# Nanobody substitutions against SsrA-binding protein

The target was bacterial SsrA-binding protein.

Target sequence: MCYNVPVPVLAQNKRAHFDYEILETFEAGLVLVGHEVKSVKAGRAGIPGAHVIIRGNEAYIVGMHIPPWQEANMPAGYDADRTRKVLLTRDEIKHLIGKTAQKGLTIVPLGVYTKHGLVKLRLGLGRGKKKTDKRQTIKARESKRSIDRTLKGSA

Starting nanobody, numbered sequentially along the chain: DVQLVESGGGLVQPGGSLRLSCAASGRTLSLAIMGWFRQAPGKEREFIGAINSWTDPRYYAVSEKGRFTISRDNSKNTLYLQMNSLRPEDTAVYYCAAAFLFYPEFTESDLDYWGQGTLVTVSS

Computed backbone of the complex, before any changes:
């Protein structure tokens, strides 16, 4: 039996949970212009490969892809991969400055969703996983899901 | 890794209420979905409802008819199931389950972690 869960999630970094041990998570705001908001809310944003950096007392997401919503309405020279400001509390910024000074820790986006009409990011502070752990977990999960989808589709 | 422990089960009279708890521990911060299932003796396991950990929307299976409410306390990493107007047919072992990944449409095998269950008995 297949269960429906109403979808407030617009993008998900599926590999992050296999590539990293997630030690902490944060909800963050994302500063977007109007046409970007439309693309993101249509589920067109890409976050695999993106990461968050702290510069000064501010946070930025690097490598997030937001394709143009409509070419005719785009600013000249729009960069779909432009660096974008991420909104975190002052305490969260200070905490993350301390944590990212530690070797092997990276801030990665886990997902994109809406809350009260605003675009939000779920961020994870992660440590890289061993290759063996990643391979075993991915392989087992992929096999189970493929079998389930086949059985669900039976007439 | 992640460990789920249900509690709050027991014996209750028809028409009564119970609140079940599912305490999550370990790497709980990466969970995307948590939900409740139940299995009555001799029956297949039945989906009750689930909650998206990121946005906190609540979902219910049609068979619940508004008697059950799911909620979550993120500060305690605890999922709750409030059951009202209980009937003898609600007698079952109740399970909490969770996964790292969000699937808008999922099956039991998509859920990576399961609790051991808590027995609810509804009888005179």

All structures and effects on binding are computed predictions, presumably reasonable but never measured.

## Step 1: E105R/S109K

With E105R/S109K, the predicted interaction was undisturbed. In CDR3, Arg105 kept the glutamate's contact with target Cys2 and also reached Ala155, while Lys109 gave up the serine's hydrogen bond to target Asp148. Binder Asp110 lost its salt bridge to target Arg145, so these polar links seemed to contribute little. The starting design remained the parent sequence.

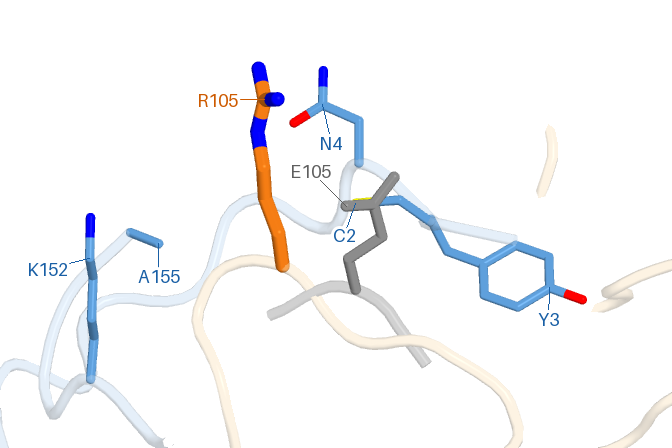
E105R near target Cys2, Tyr3 and Ala155, with the old side chain gray, the new one orange and target residues blue. Each close-up shows one of several predicted models, with close polar atoms joined by dashes; the description keeps to bonds found in a majority of the models.

## Step 2: L29F

L29F yielded a binder predicted to grip the target about as firmly as the parent sequence. In CDR1, Leu29 had only grazed target Leu23, Glu24 and Thr25. The larger phenylalanine rested against Leu23 and Glu24, but the closer fit brought no clear benefit and was not kept.

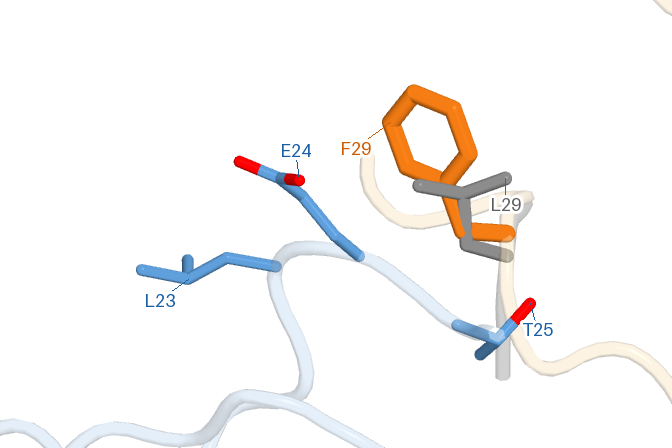
L29F beside target Leu23, Glu24 and Thr25.

## Step 3: T55L

Once the binder acquired T55L, the modelled complex was less stable. Thr55 in CDR2 had sat against target Pro8 and Tyr113, whereas the variant could not be placed reliably. A longer side chain may have crowded this spot, and threonine stayed.

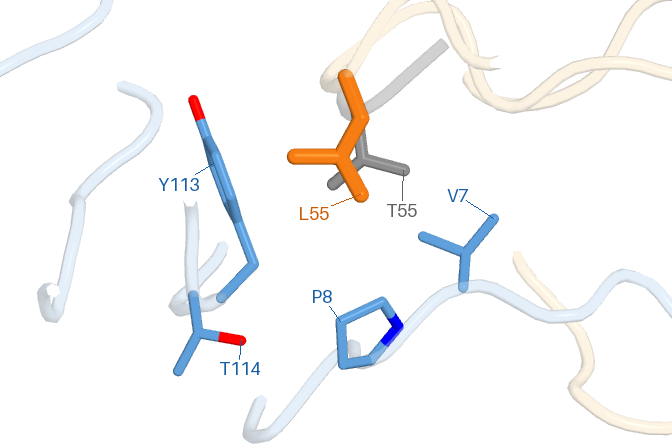
T55L with target Val7, Pro8, Tyr113 and Thr114.

## Step 4: L29F/S53L

When L29F/S53L went into the binder, predicted affinity fell. Ser53 in CDR2 had lain at the edge of target Arg122, and the variant gave no dependable binding geometry to inspect. Since L29F alone had been neutral, Leu53 appeared poorly tolerated in this background. The pair was dropped.

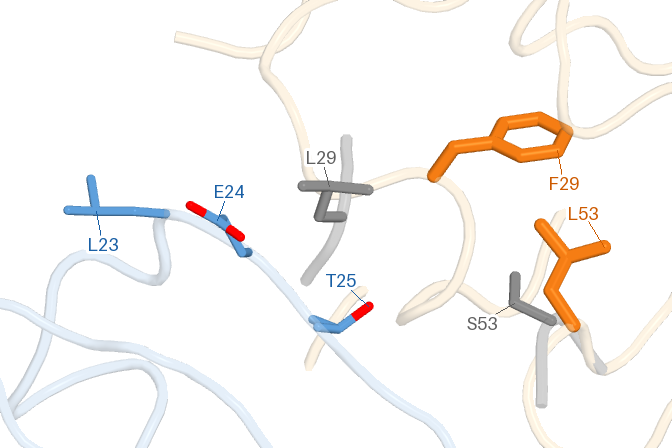
L29F/S53L laid onto the earlier design's pose, with target Leu23, Glu24 and Thr25.

## Step 5: F102V

Swapping in F102V left predicted binding much like that of the parent sequence. Phe102 in CDR3 had covered target Val5, Val7 and Val9. The smaller valine reached only Val9, and binder salt bridges to target Arg141 and Arg145 disappeared. The backbone hydrogen bond to target Gln12 survived and perhaps mattered more than the ring. Phe102 was retained.

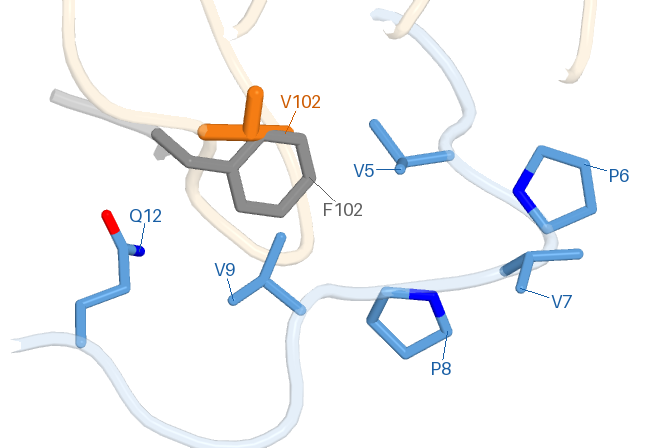
F102V among target Val5, Val7, Val9 and Gln12.

## Step 6: L29F/P57S

Due to L29F/P57S, the predicted interaction was reinforced. Binder Phe29 again lay against target Leu23 and Glu24. In CDR2, Pro57 had brushed target Pro8, while Ser57 made no persistent contact.

This variant differed from step 2 only by P57S, which pointed to the serine, at least alongside Phe29. Proline restricts the backbone, so its removal may have let CDR2 settle more comfortably. The variant became the parent sequence.

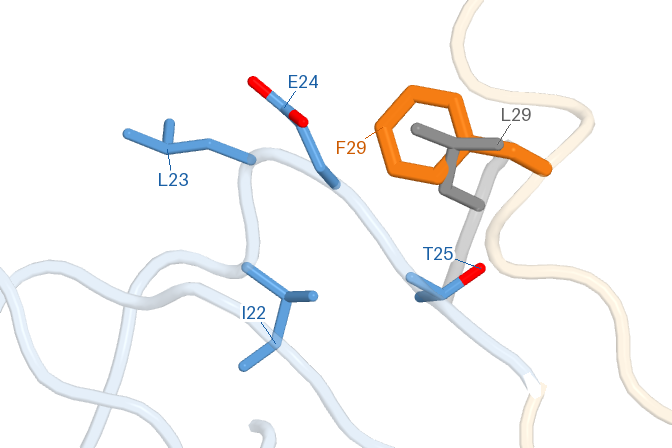
L29F with target Ile22, Leu23, Glu24 and Thr25.

## Step 7: W54M

W54M gave a binder expected to hold the target less firmly than the parent sequence. Trp54 in CDR2 had spread across target Val9, Leu110, Gly111, Tyr113 and Arg122. Methionine reached target Gln12 and formed a backbone hydrogen bond to Arg122, but lost Gly111 and Tyr113.

Even a new salt bridge from binder Asp56 to target Arg122 did not compensate. The broad, rigid indole probably covered this strand surface better than a flexible chain could, and Trp54 stayed.

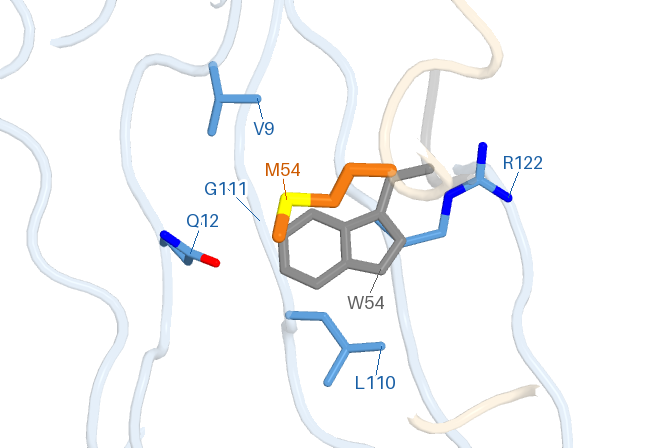
W54M near target Val9, Gln12, Leu110 and Arg122, with the old binder laid onto the new pose.

## Step 8: F29N

With F29N in the binder, the computed complex was about as stable as before. Ring packing against target Leu23 and Glu24 gave way to a hydrogen bond from the asparagine to the Leu23 backbone. This strand apparently accepted either kind of partner. The parent sequence kept Phe29.

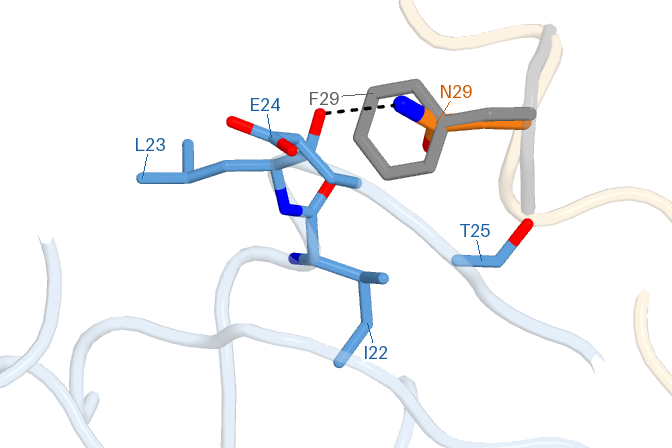
F29N beside target Leu23 and Glu24, with the old binder laid onto the new pose.

## Step 9: E105R

When E105R was introduced alone, predicted affinity held. Binder Glu105 had only skimmed target Tyr3, and arginine leaned on target Cys2. Neither formed a salt bridge with the target, which may explain why reversing the charge mattered little. The substitution was not carried forward.

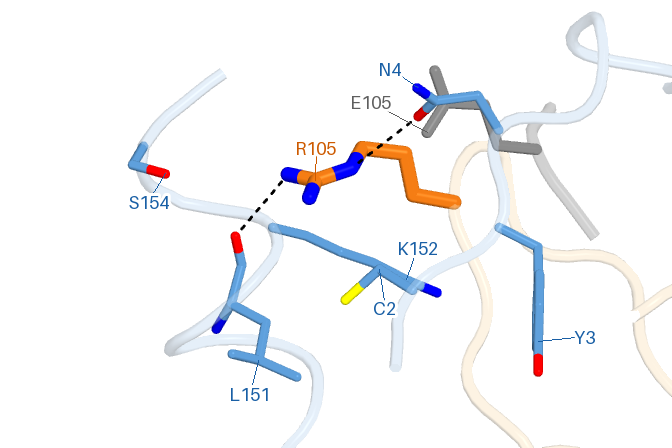
E105R near target Cys2, Tyr3, Asn4 and Lys152.

## Step 10: Y59D/F106G

After Y59D/F106G was swapped in, the nanobody was predicted to bind much like the parent sequence. Asp59 in CDR2 still met target Pro6. Gly106 in CDR3 lost the ring's packing against target Tyr3 and Val5 but preserved the main-chain hydrogen bond with Tyr3, which needs no side chain.

New contacts, including binder Ile33 against target Tyr3, may have offset the loss. Neither substitution was kept.

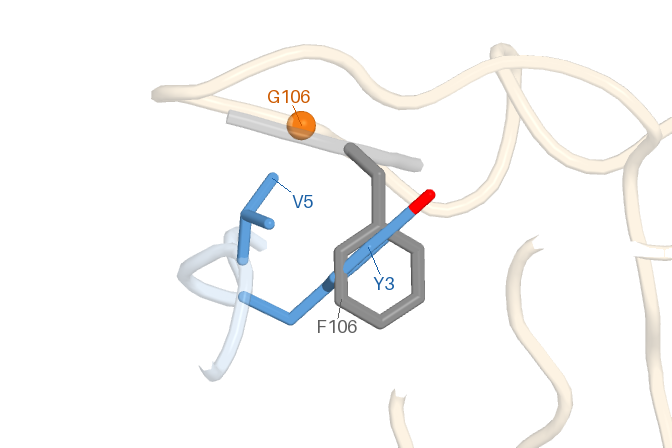
F106G with target Tyr3 and Val5.

## Step 11: F102Q

F102Q left the modelled interaction essentially undisturbed. Binder Phe102 had rested on target Pro8, Val9 and Gln12, whereas glutamine lay along Val7 and Val9. As with valine, the Val9 contact and the backbone hydrogen bond to Gln12 persisted, again suggesting that the ring was dispensable. The parent sequence was unchanged.

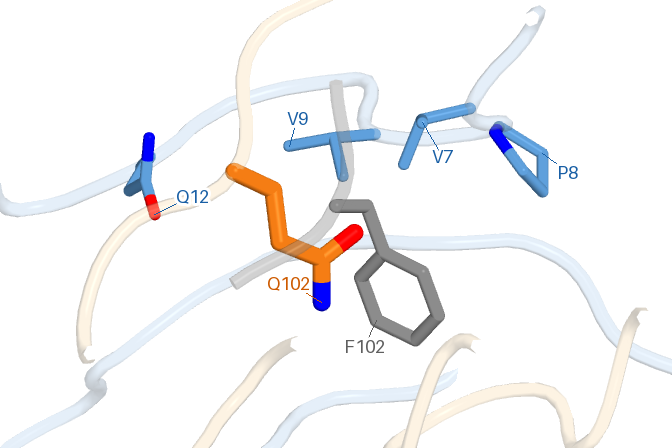
F102Q among target Val7, Pro8, Val9 and Gln12.

## Step 12: Y103F

Y103F produced a binder whose predicted grip matched that of the parent sequence. Tyr103 in CDR3 had scarcely reached target Val5, and without the hydroxyl the ring lay against target Arg145. Aromatic rings can pair well with arginine, but no advantage emerged, and Tyr103 stayed.

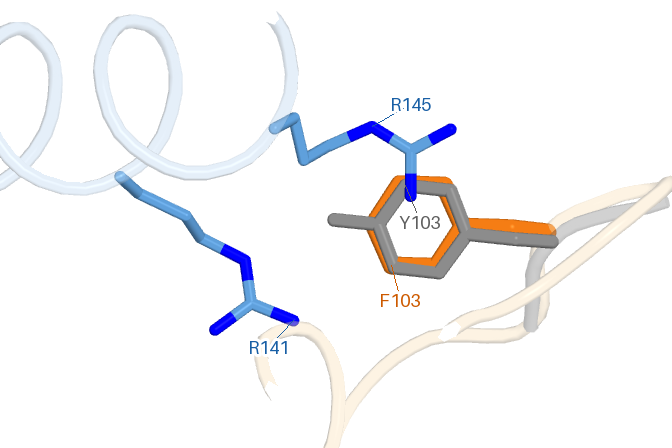
Y103F near target Arg141 and Arg145, with the old binder laid onto the new pose.

## Step 13: Y59W/F106L

Once the binder acquired Y59W/F106L, the complex was predicted to be about as stable as before. Binder Trp59 added target Val5 to the existing Pro6 contact. Binder Leu106 stopped packing against target Tyr3 but kept the main-chain bond to it, along with the Val5 contact. The changes may have cancelled or each mattered little, and the pair was set aside.

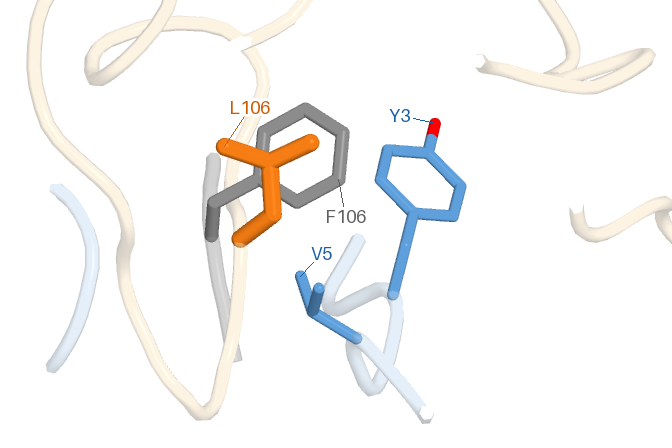
F106L beside target Tyr3 and Val5, with the old binder laid onto the new pose.

## Step 14: S53L

When S53L was put into the binder, predicted affinity rose. Binder Ser53 had made no lasting contact, and leucine only grazed target Arg122, so direct packing hardly explained the gain. Backbone hydrogen bonds appeared from binder Phe29 to target Thr25 and from binder Glu105 to target Arg145, suggesting an indirect adjustment.

This variant differed from step 4 only in having Ser57, so CDR2 perhaps accommodated leucine once the proline was gone. It became the parent sequence.

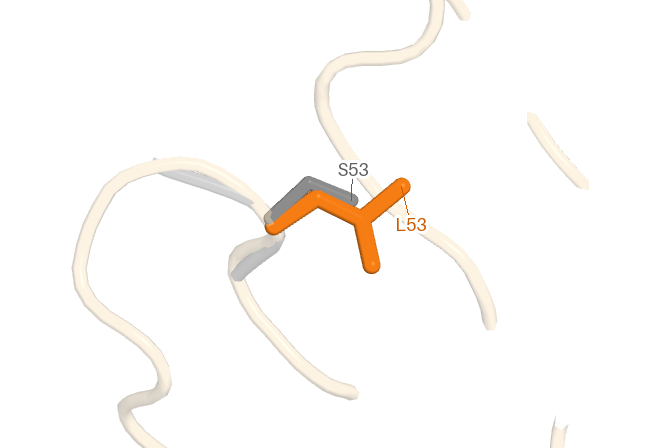
S53L with the old binder laid onto the new pose and no target residue close enough to draw.

## Step 15: R27Y/F102Y

Swapping in R27Y/F102Y made the nanobody a far weaker predicted binder. Arg27 in CDR1 had hydrogen-bonded to the backbone of target Ile22, and binder Phe102 had contacted target Val7, Val9 and Gln12. No trustworthy arrangement emerged for the variant, and this step could not separate the two substitutions. Both were discarded.

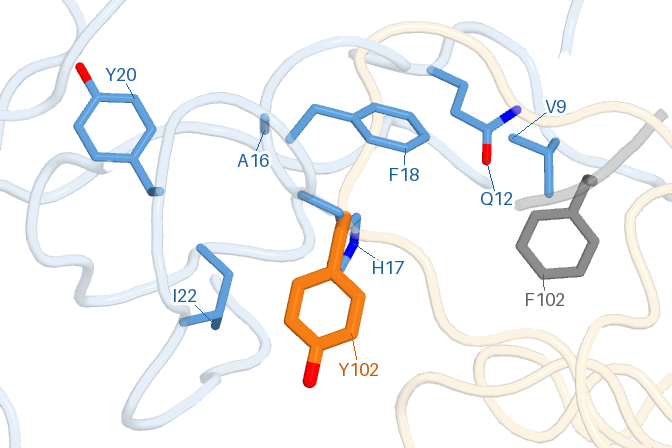
F102Y laid onto the earlier design's pose, near target Val9, Gln12, His17 and Ile22.

## Step 16: L111A

Due to L111A, the computed interaction was strengthened. Neither leucine nor alanine at this CDR3 position contacted the target steadily, but the binder shifted its pose. Its Phe29 now packed against target Thr25, its Ser57 hydrogen-bonded to the target Val7 backbone, and its Tyr59 reached target Cys2. Framework Phe37 and Phe47 left target Tyr3.

The smaller side chain may have changed how CDR3 sat against the nanobody, allowing this new fit. L111A joined the parent sequence.

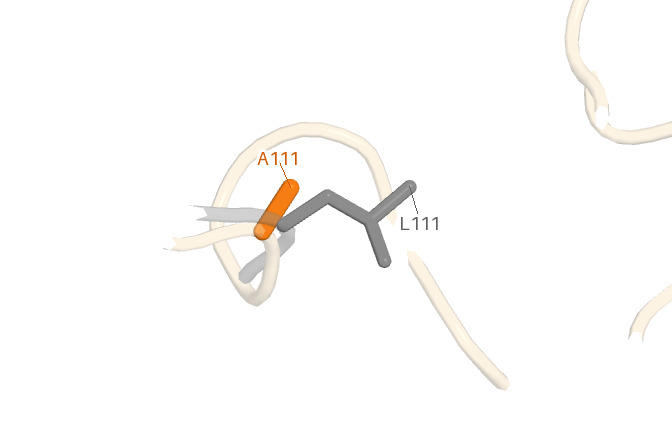
L111A, with no target residue close enough to draw.

## Step 17: R27Y

R27Y alone yielded a binder predicted to grip far less firmly than the parent sequence. Binder Arg27 had still bonded to the target Ile22 backbone, and the tyrosine variant could not be positioned with confidence. Tyrosine probably could not reproduce arginine's flexible reach and hydrogen bonding. R27Y could therefore account for step 15, leaving the effect of F102Y unknown. Arg27 stayed.

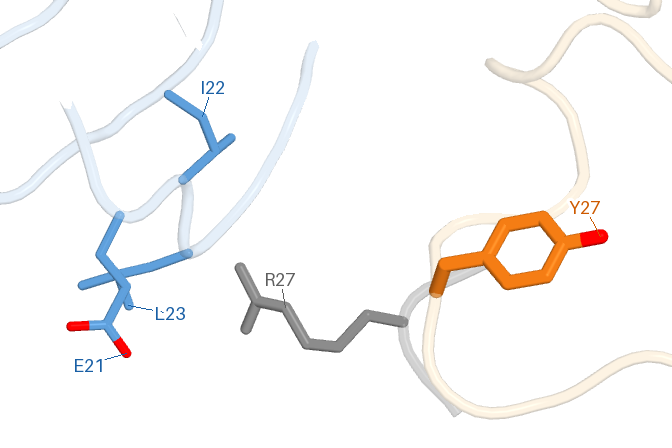
R27Y laid onto the earlier design's pose, with target Glu21, Ile22 and Leu23.

## Step 18: T55S/R58P

With T55S/R58P in CDR2, the modelled complex remained about as stable as before. Lacking threonine's methyl group, Ser55 only brushed target Tyr113, while Pro58 was as marginal to target Asn4 as arginine had been. Binder Ser57 lost its hydrogen bond to target Val7 without evident cost. Position 55 seemed to tolerate shrinking better than the enlargement in step 3. The pair was not adopted.

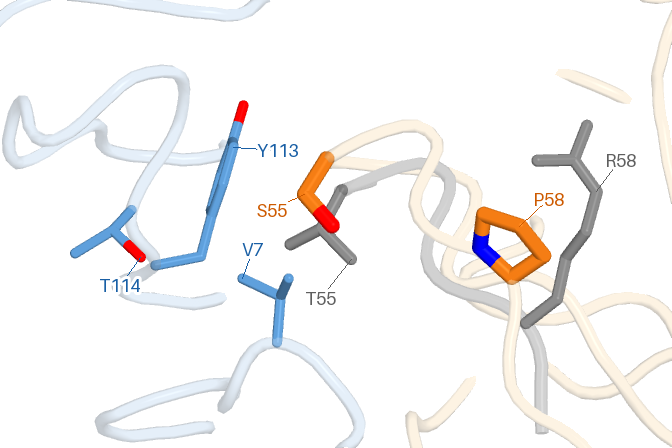
T55S/R58P with target Val7, Tyr113 and Thr114.

## The resulting design and what the target favored

The best design carried L29F/S53L/P57S/L111A. Its predicted binding was far better than that of the start, and its interface was modelled with moderate confidence.

Final sequence: DVQLVESGGGLVQPGGSLRLSCAASGRTFSLAIMGWFRQAPGKEREFIGAINLWTDSRYYAVSEKGRFTISRDNSKNTLYLQMNSLRPEDTAVYYCAAAFLFYPEFTESDADYWGQGTLVTVSS

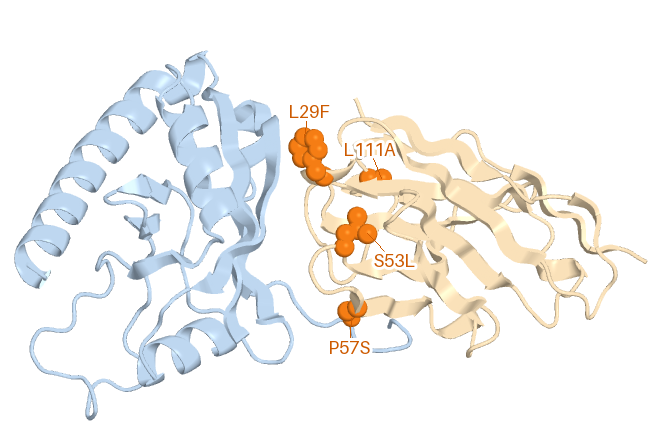
The whole final complex, with the target pale blue, the binder pale orange and side chains that differ from the start as orange spheres.

The predictions most clearly favored arginine at binder position 27, bonded to the target Ile22 backbone, and tryptophan at 54, covering target Val9, Leu110, Gly111, Tyr113 and Arg122. Binder Phe29 lay along the target strand from Ile22 to Thr25, although a hydrogen-bonding asparagine had served similarly. Binder position 102 accepted phenylalanine, valine or glutamine, each touching target Val9 and keeping the backbone bond to Gln12.

In the final model, binder Tyr59, Tyr60 and Val62 held the target's N-terminal loop, with Tyr60 making a main-chain bond to target Tyr3, as binder Phe106 once had. Binder Phe100 met target His17, and binder Leu101 met target Gln12 and Lys14. Positions 60, 62, 100 and 101 were never varied, so their preferences remained open.

The predictions also favored serine at binder position 57, leucine at 53 once that serine was present, and alanine at 111, probably through loop shape. Substitutions at 103, 105, 106 and 109 offered no clear gain. The choices to avoid, according to the models, were tyrosine at 27, methionine at 54, leucine in place of a small residue at 55, and leucine at 53 while Pro57 remained.